# Designing a minibinder against a DUF402 protein

The target is a DUF402 domain-containing protein from a Chloroflexota bacterium.

Target sequence: MMKKIRNEMKSIDVIKLDHEGRETFRYQGQVLKQDQDKLVLEAYFGFEEVVVEDLIIIKGDRFVERFYSDRWYNIFEIHAGEDDQLKGWYCNIGHPAVFENGSVSYRDLALDLLVYPDGRQVVLDEDEFATLDVSEEIKQQARQGLRELQTYIERIRKDLS

Starting binder: LPEENWSPYLRRSVELFENLKAKVDRQRGSGEKVSFADRLELARLFVAVQENYAEDVRRAAAQ

All structures and changes in binding are computed predictions, untested by experiment.

## Round 1: Asn19→Met/Lys23→Ile

On this prediction, Asn19→Met/Lys23→Ile in the binder would make binding much weaker. Neither original residue, both on helix 1, keeps steady contact with the target, and the variant cannot be placed reliably, so contacts do not explain the loss. The starting binder remains the working design.

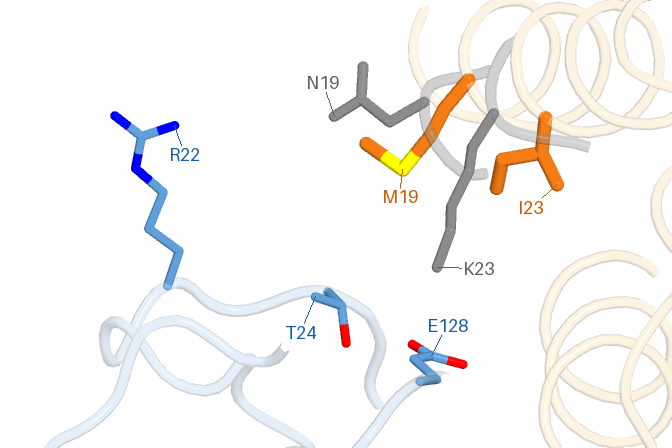
Asn19→Met/Lys23→Ile, with old side chains in gray, new ones in orange, and target Arg22, Thr24 and Glu128 in blue. Dashes in these pictures mark polar contacts in a single prediction; some don't hold up in repeat predictions, and the text doesn't count them.

## Round 2: Arg12→Val/Leu40→Pro

Arg12→Val/Leu40→Pro seems to diminish predicted affinity sharply, and is dropped. Binder Arg12 forms a salt bridge with target Glu23, while Leu40, on helix 2, rests against target Phe45 and Tyr90. Valine removes the charge and proline tends to break helices; either could explain why no dependable complex emerges.

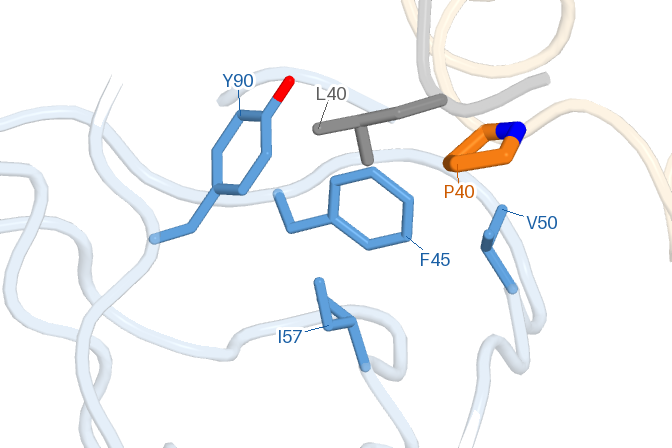
Leu40→Pro, overlaid on the earlier design's pose, with target Phe45, Val50, Ile57 and Tyr90.

## Round 3: Arg12→Ala/Glu41→Leu

It would seem that Arg12→Ala/Glu41→Leu leaves computed affinity lower, so the working design stands. Two salt bridges disappear, from binder Arg12 to target Glu23 and from binder Glu41 to target Lys16. The leucine still touches target Phe25, but that nonpolar contact apparently cannot make up for the lost charge pairs.

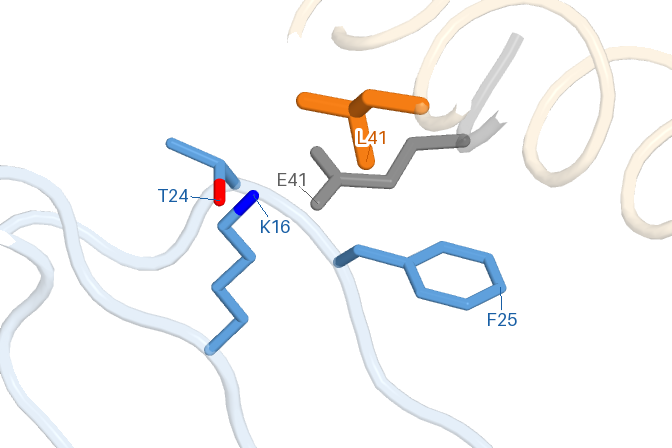
Glu41→Leu beside target Lys16, Thr24 and Phe25.

## Round 4: Arg12→Lys/Phe36→Leu

Against the working design, the Arg12→Lys/Phe36→Leu variant is predicted to bind far more weakly, and is discarded. Binder Phe36 sits in a hydrophobic patch of target Val50, Val52, Ile57, Tyr90 and Leu124. Leucine may underfill it, or lysine may pair less well with target Glu23; the variant's placement is too uncertain to say.

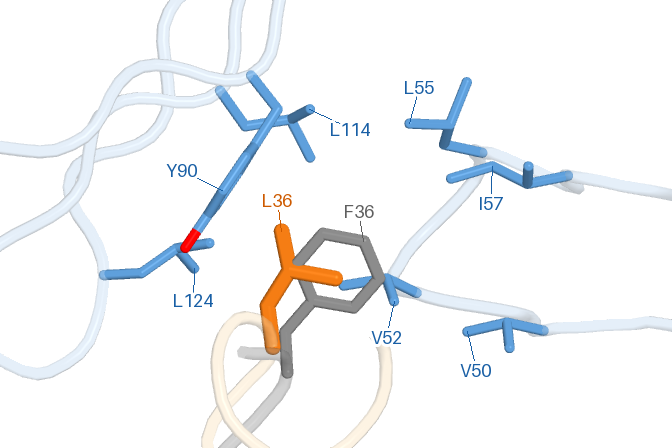
Phe36→Leu among target Val50, Val52, Ile57, Tyr90 and Leu124.

## Round 5: Arg44→Met

As modelled, Arg44→Met would make binding much weaker, so arginine stays. Binder Arg44 lies against the rings of target Phe25, Tyr27 and Phe45, and with methionine no convincing bound arrangement is found. A flat, positive guanidinium group interacts well with aromatic rings, suggesting that this site needs more than a long nonpolar chain.

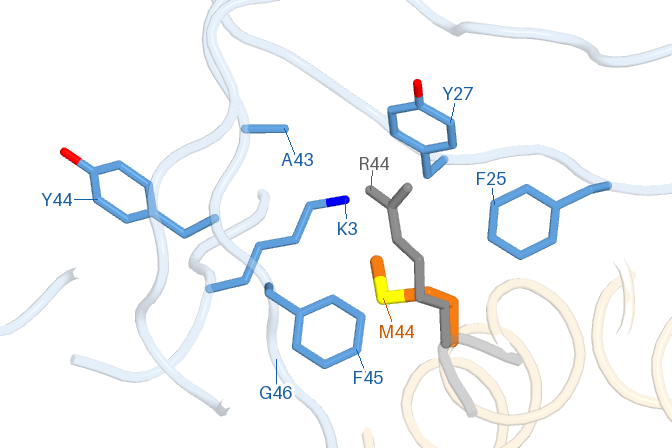
Arg44→Met with target Phe25, Tyr27 and Phe45.

## Round 6: Phe36→Tyr/Glu41→Ala

Phe36→Tyr/Glu41→Ala appears to diminish modelled affinity, and is not kept. Binder Tyr36 gains a hydrogen bond to target Glu53 but gives up target Val50, Ile57 and Tyr90. Alanine cannot pair with target Lys16, and binder Arg39 loses its hydrogen bond to the target's Val51 backbone. These losses probably outweigh the gains, which include a bond from the binder's Ala37 backbone to target Tyr90.

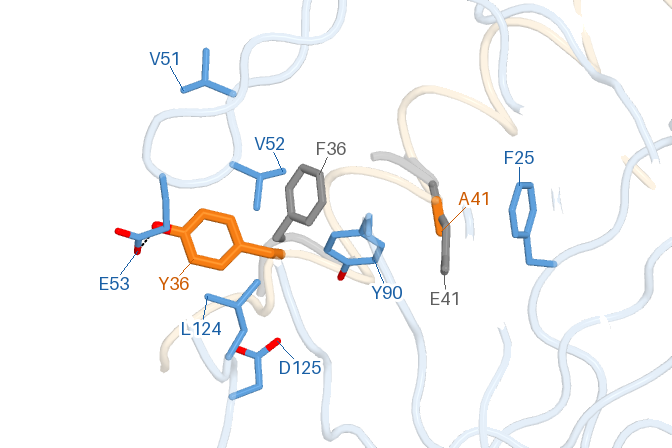
Phe36→Tyr/Glu41→Ala with target Phe25, Val52, Glu53, Tyr90 and Leu124.

## Round 7: Arg39→Leu/Glu41→Met

It would seem that Arg39→Leu/Glu41→Met leaves predicted affinity far lower, and the pair is set aside. The original side chains bond to the target's Val51 backbone and Lys16, respectively. Their nonpolar replacements can do neither job, which may be why the variant finds no clear position on the target.

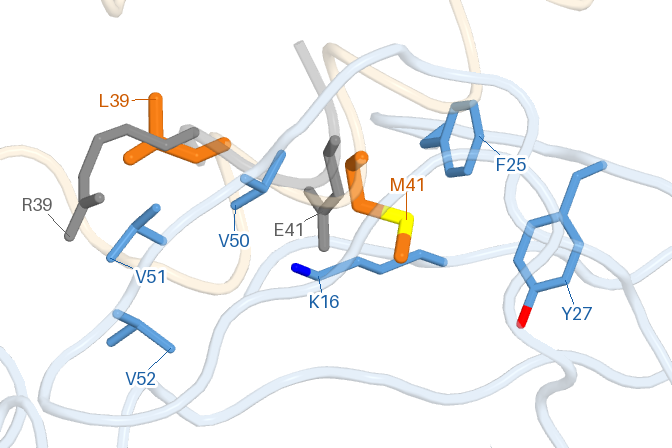
Arg39→Leu/Glu41→Met with target Lys16, Phe25 and Val51.

## Round 8: Phe36→Arg/Leu40→Ile

The Phe36→Arg/Leu40→Ile variant is expected to bind much more weakly than the working design, which stays. Both original residues meet hydrophobic surface around target Tyr90. Arginine would bring a charge there, and β-branched isoleucine may fit differently from leucine, but without a trustworthy complex these remain inferences.

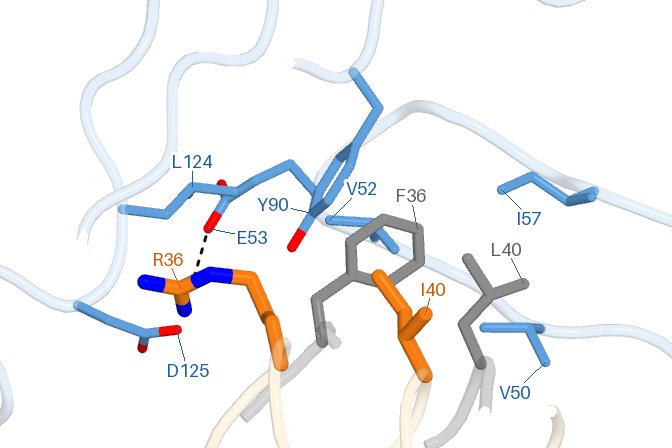
Phe36→Arg/Leu40→Ile with target Val50, Val52, Ile57, Tyr90 and Leu124.

## Round 9: Glu41→Asp/Val47→Thr

On this prediction, Glu41→Asp/Val47→Thr would make binding stronger. The binder's shorter Asp41 keeps the salt bridge to target Lys16 and the contact with target Phe25. Threonine, similar to valine in shape, still meets target Gly46 and adds a hydrogen bond to the target's Phe47 backbone. Either mutation could supply the gain, and both enter the working design.

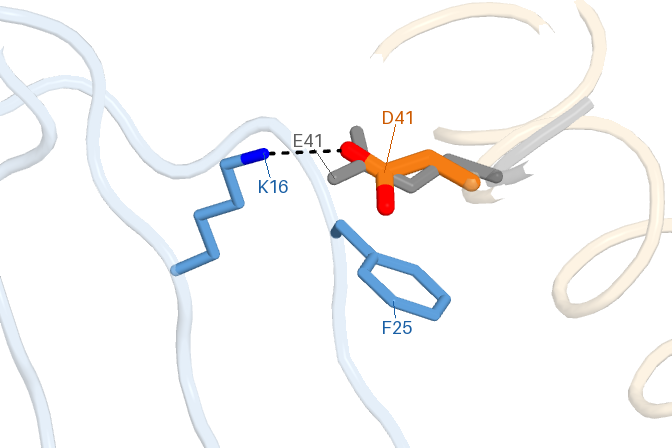
Glu41→Asp beside target Lys16 and Phe25.

## Round 10: Arg12→Leu/Arg44→Ser

Arg12→Leu/Arg44→Ser seems to cut computed affinity steeply, and is rejected. In the working design, binder Arg44 now also reaches target Phe63 and forms a salt bridge with target Glu65. Serine is probably too short to span this site, and leucine cannot pair with target Glu23. The variant's binding mode is unresolved.

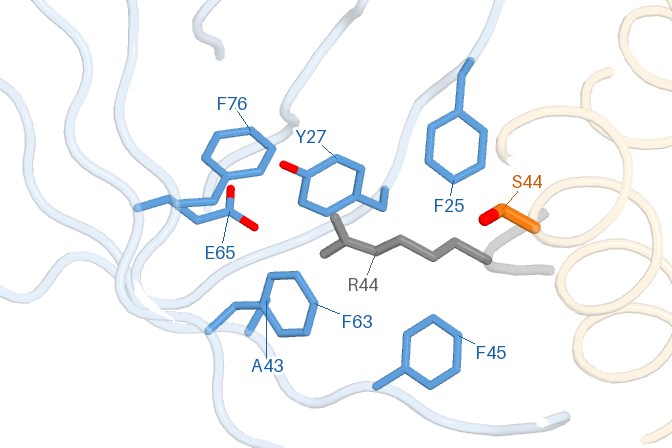
Arg44→Ser with target Phe25, Tyr27, Phe45, Phe63 and Glu65.

## Round 11: Phe46→Met/Thr47→Phe

Phe46→Met/Thr47→Phe apparently leaves modelled affinity much lower, so neither mutation is retained. Methionine still touches target Phe47, and the new phenylalanine meets target Gly46, but threonine's hydrogen bond is gone. Binder Phe36 also loses target Val50, hinting that the added bulk shifts helix 2.

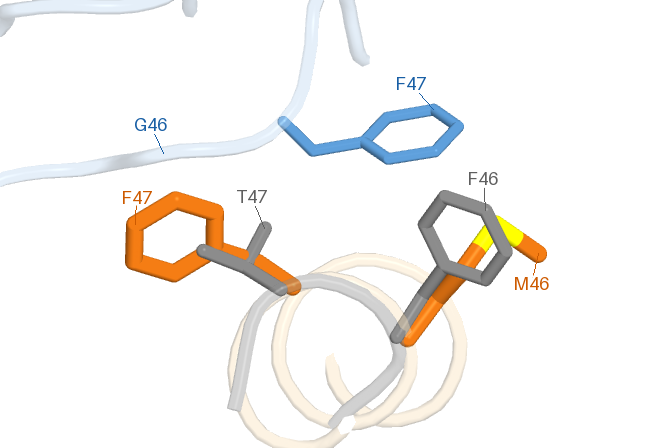
Phe46→Met/Thr47→Phe at target Gly46 and Phe47.

## Round 12: Phe36→Tyr/Ala43→Asp

Compared with the working design, the Phe36→Tyr/Ala43→Asp variant is computed to bind far more weakly, and is dropped. Binder Ala43 nestles against target Phe45 and Phe47, where burying a carboxylate would likely be costly. The tyrosine, also part of round 6's loss, may contribute, though no reliable structure is available to check.

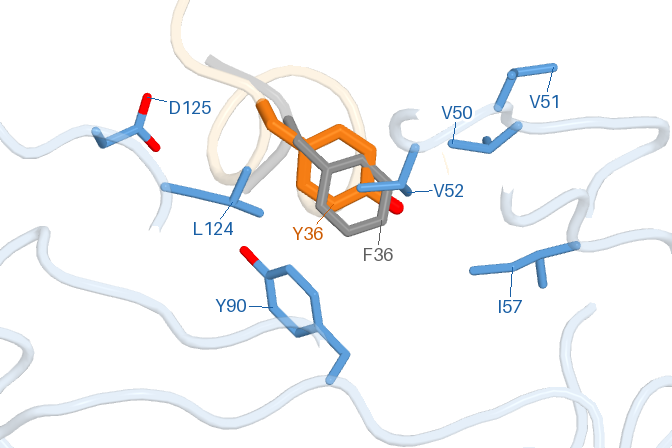
Phe36→Tyr among target Val50, Val52, Ile57, Tyr90 and Leu124.

## Round 13: Tyr9→Arg

By this calculation, Tyr9→Arg would make binding stronger. Binder Tyr9, on helix 1, has no lasting contact with the target, whereas arginine forms a salt bridge with target Asp13. That new charge pair is the likely source of the gain, and Arg9 joins the working design.

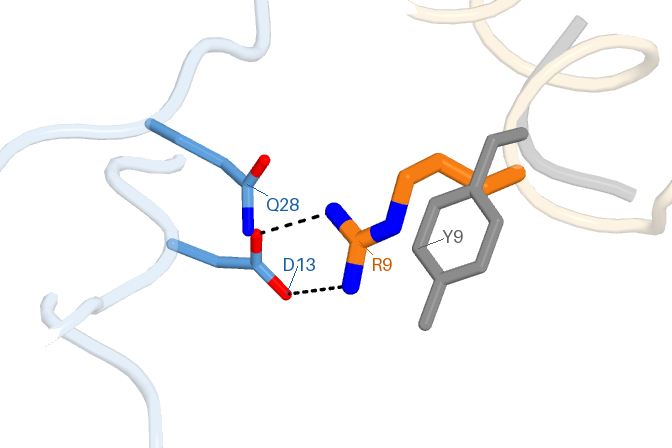
Tyr9→Arg with target Asp13 and Gln28.

## Round 14: Arg9→Tyr/Arg39→Ile

Arg9→Tyr/Arg39→Ile seems to diminish predicted affinity, so both arginines stay. The restored tyrosine only grazes target Asp13, undoing the salt bridge. Isoleucine merely brushes target Val50 and forfeits the hydrogen bond to the target's Val51 backbone. The reversal alone could account for a loss, leaving isoleucine's share unclear.

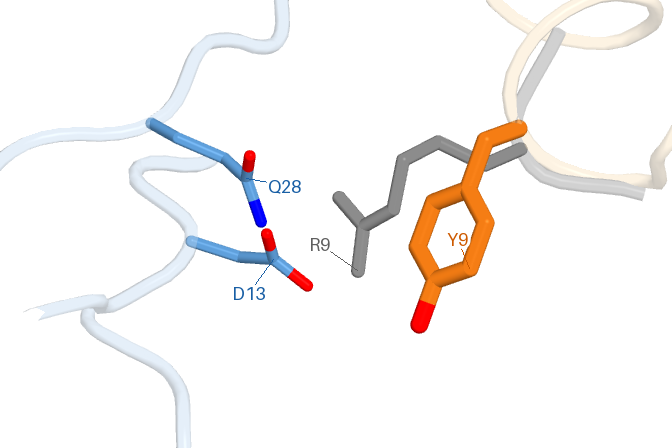
Arg9→Tyr with target Asp13 and Gln28.

## Round 15: Phe46→Tyr/Ala48→Val

It would seem that Phe46→Tyr/Ala48→Val leaves computed affinity higher. Tyrosine preserves the aromatic contact with target Phe47. Binder Ala48 scarcely reaches target Arg26, while the larger valine settles against target Tyr27. This extra packing is a plausible cause, although the mutations are not tested separately. Both are carried forward.

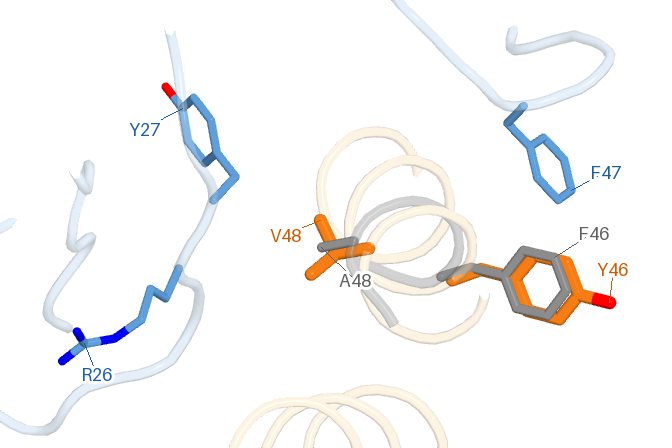
Phe46→Tyr/Ala48→Val with target Arg26, Tyr27 and Phe47.

## Round 16: Ala37→Met/Leu45→Trp

Set against the working design, the Ala37→Met/Leu45→Trp variant is predicted to bind much more weakly, and is discarded. Methionine leans on target Tyr90, and tryptophan meets target Phe25 and Arg26 while hydrogen bonding to the target's Thr24 backbone. However, binder Leu16 loses target Thr24 and Phe25, and binder Phe36 loses target Val50. The larger side chains may gain their contacts by displacing established ones.

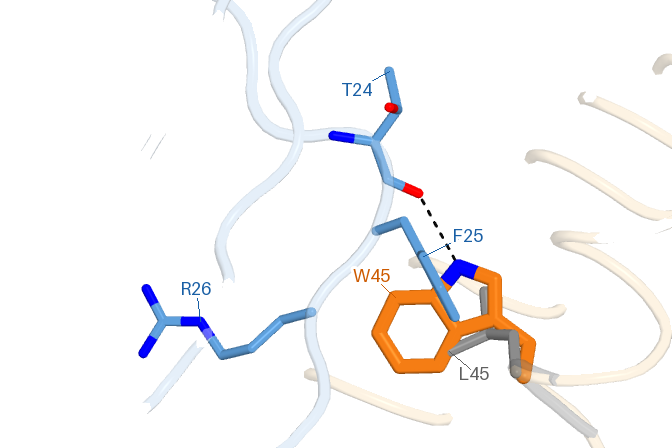
Leu45→Trp beside target Thr24, Phe25 and Arg26.

## Round 17: Phe36→Met/Ala43→Trp

On this prediction, Phe36→Met/Ala43→Trp would make binding far weaker, so the working design is unchanged. Methionine loses target Val50 and Tyr90, though its backbone bonds to target Asp125, and tryptophan trades target Phe45 for Val50. Binder Arg39 loses its hydrogen bond, and binder Leu40 and Arg44 part from target Phe63, as if helix 2 were pushed out of its seat.

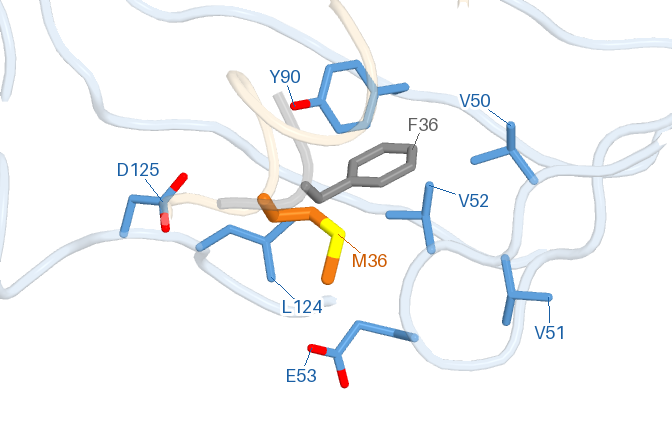
Phe36→Met with target Val50, Val52, Tyr90, Leu124 and Asp125.

## Round 18: Tyr46→Trp

Tyr46→Trp seems to leave predicted affinity about intact. Either ring lies against target Phe47, while binder Thr47 exchanges packing on that residue for a hydrogen bond to its backbone. The position appears to tolerate different aromatic side chains, and with no clear gain, tyrosine stays.

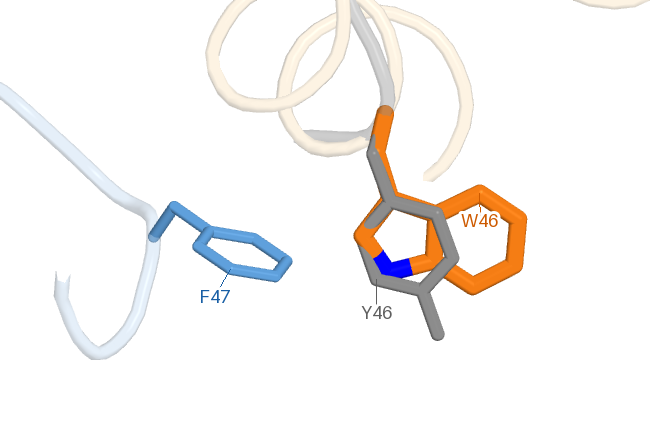
Tyr46→Trp beside target Phe47.

## What this target wants from a binder

The best design comes from round 15. It carries Tyr9→Arg/Glu41→Asp/Phe46→Tyr/Val47→Thr/Ala48→Val, has a confidently modelled interface, and is predicted to bind far more strongly than the starting binder.

Final binder: LPEENWSPRLRRSVELFENLKAKVDRQRGSGEKVSFADRLDLARLYTVVQENYAEDVRRAAAQ

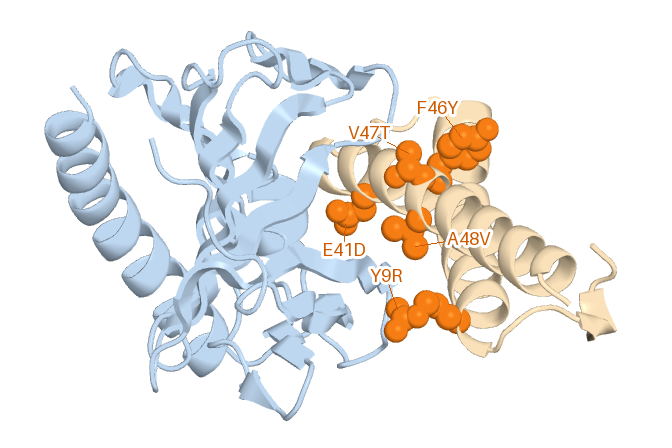
The final complex, with the target pale blue, the binder pale orange and side chains that differ from the start as orange spheres.

The predictions favor an interface carried by helix 2, laid across the target's aromatic and aliphatic surface. On the binder, that means phenylalanine at 36, leucine at 40, a small alanine at 43, and arginine at 44 to meet both the target's rings and its Glu65. Leucines at binder positions 16 and 45 cover target Phe25. Further along helix 2, the preferred combination is an aromatic ring at 46, threonine at 47 and valine at 48.

Around this core, the predictions favor complementary polar groups: binder Arg9, Arg12 and Asp41 pair with target Asp13, Glu23 and Lys16, respectively, and binder Arg39 bonds to the target's Val51 backbone.

They disfavor removing those charges, replacing binder Phe36 or Arg44, putting proline in helix 2, burying a charge at 43, or forcing large rings into 43, 45 or 47. Most of these warnings rest on paired mutations, so each position's individual share is uncertain.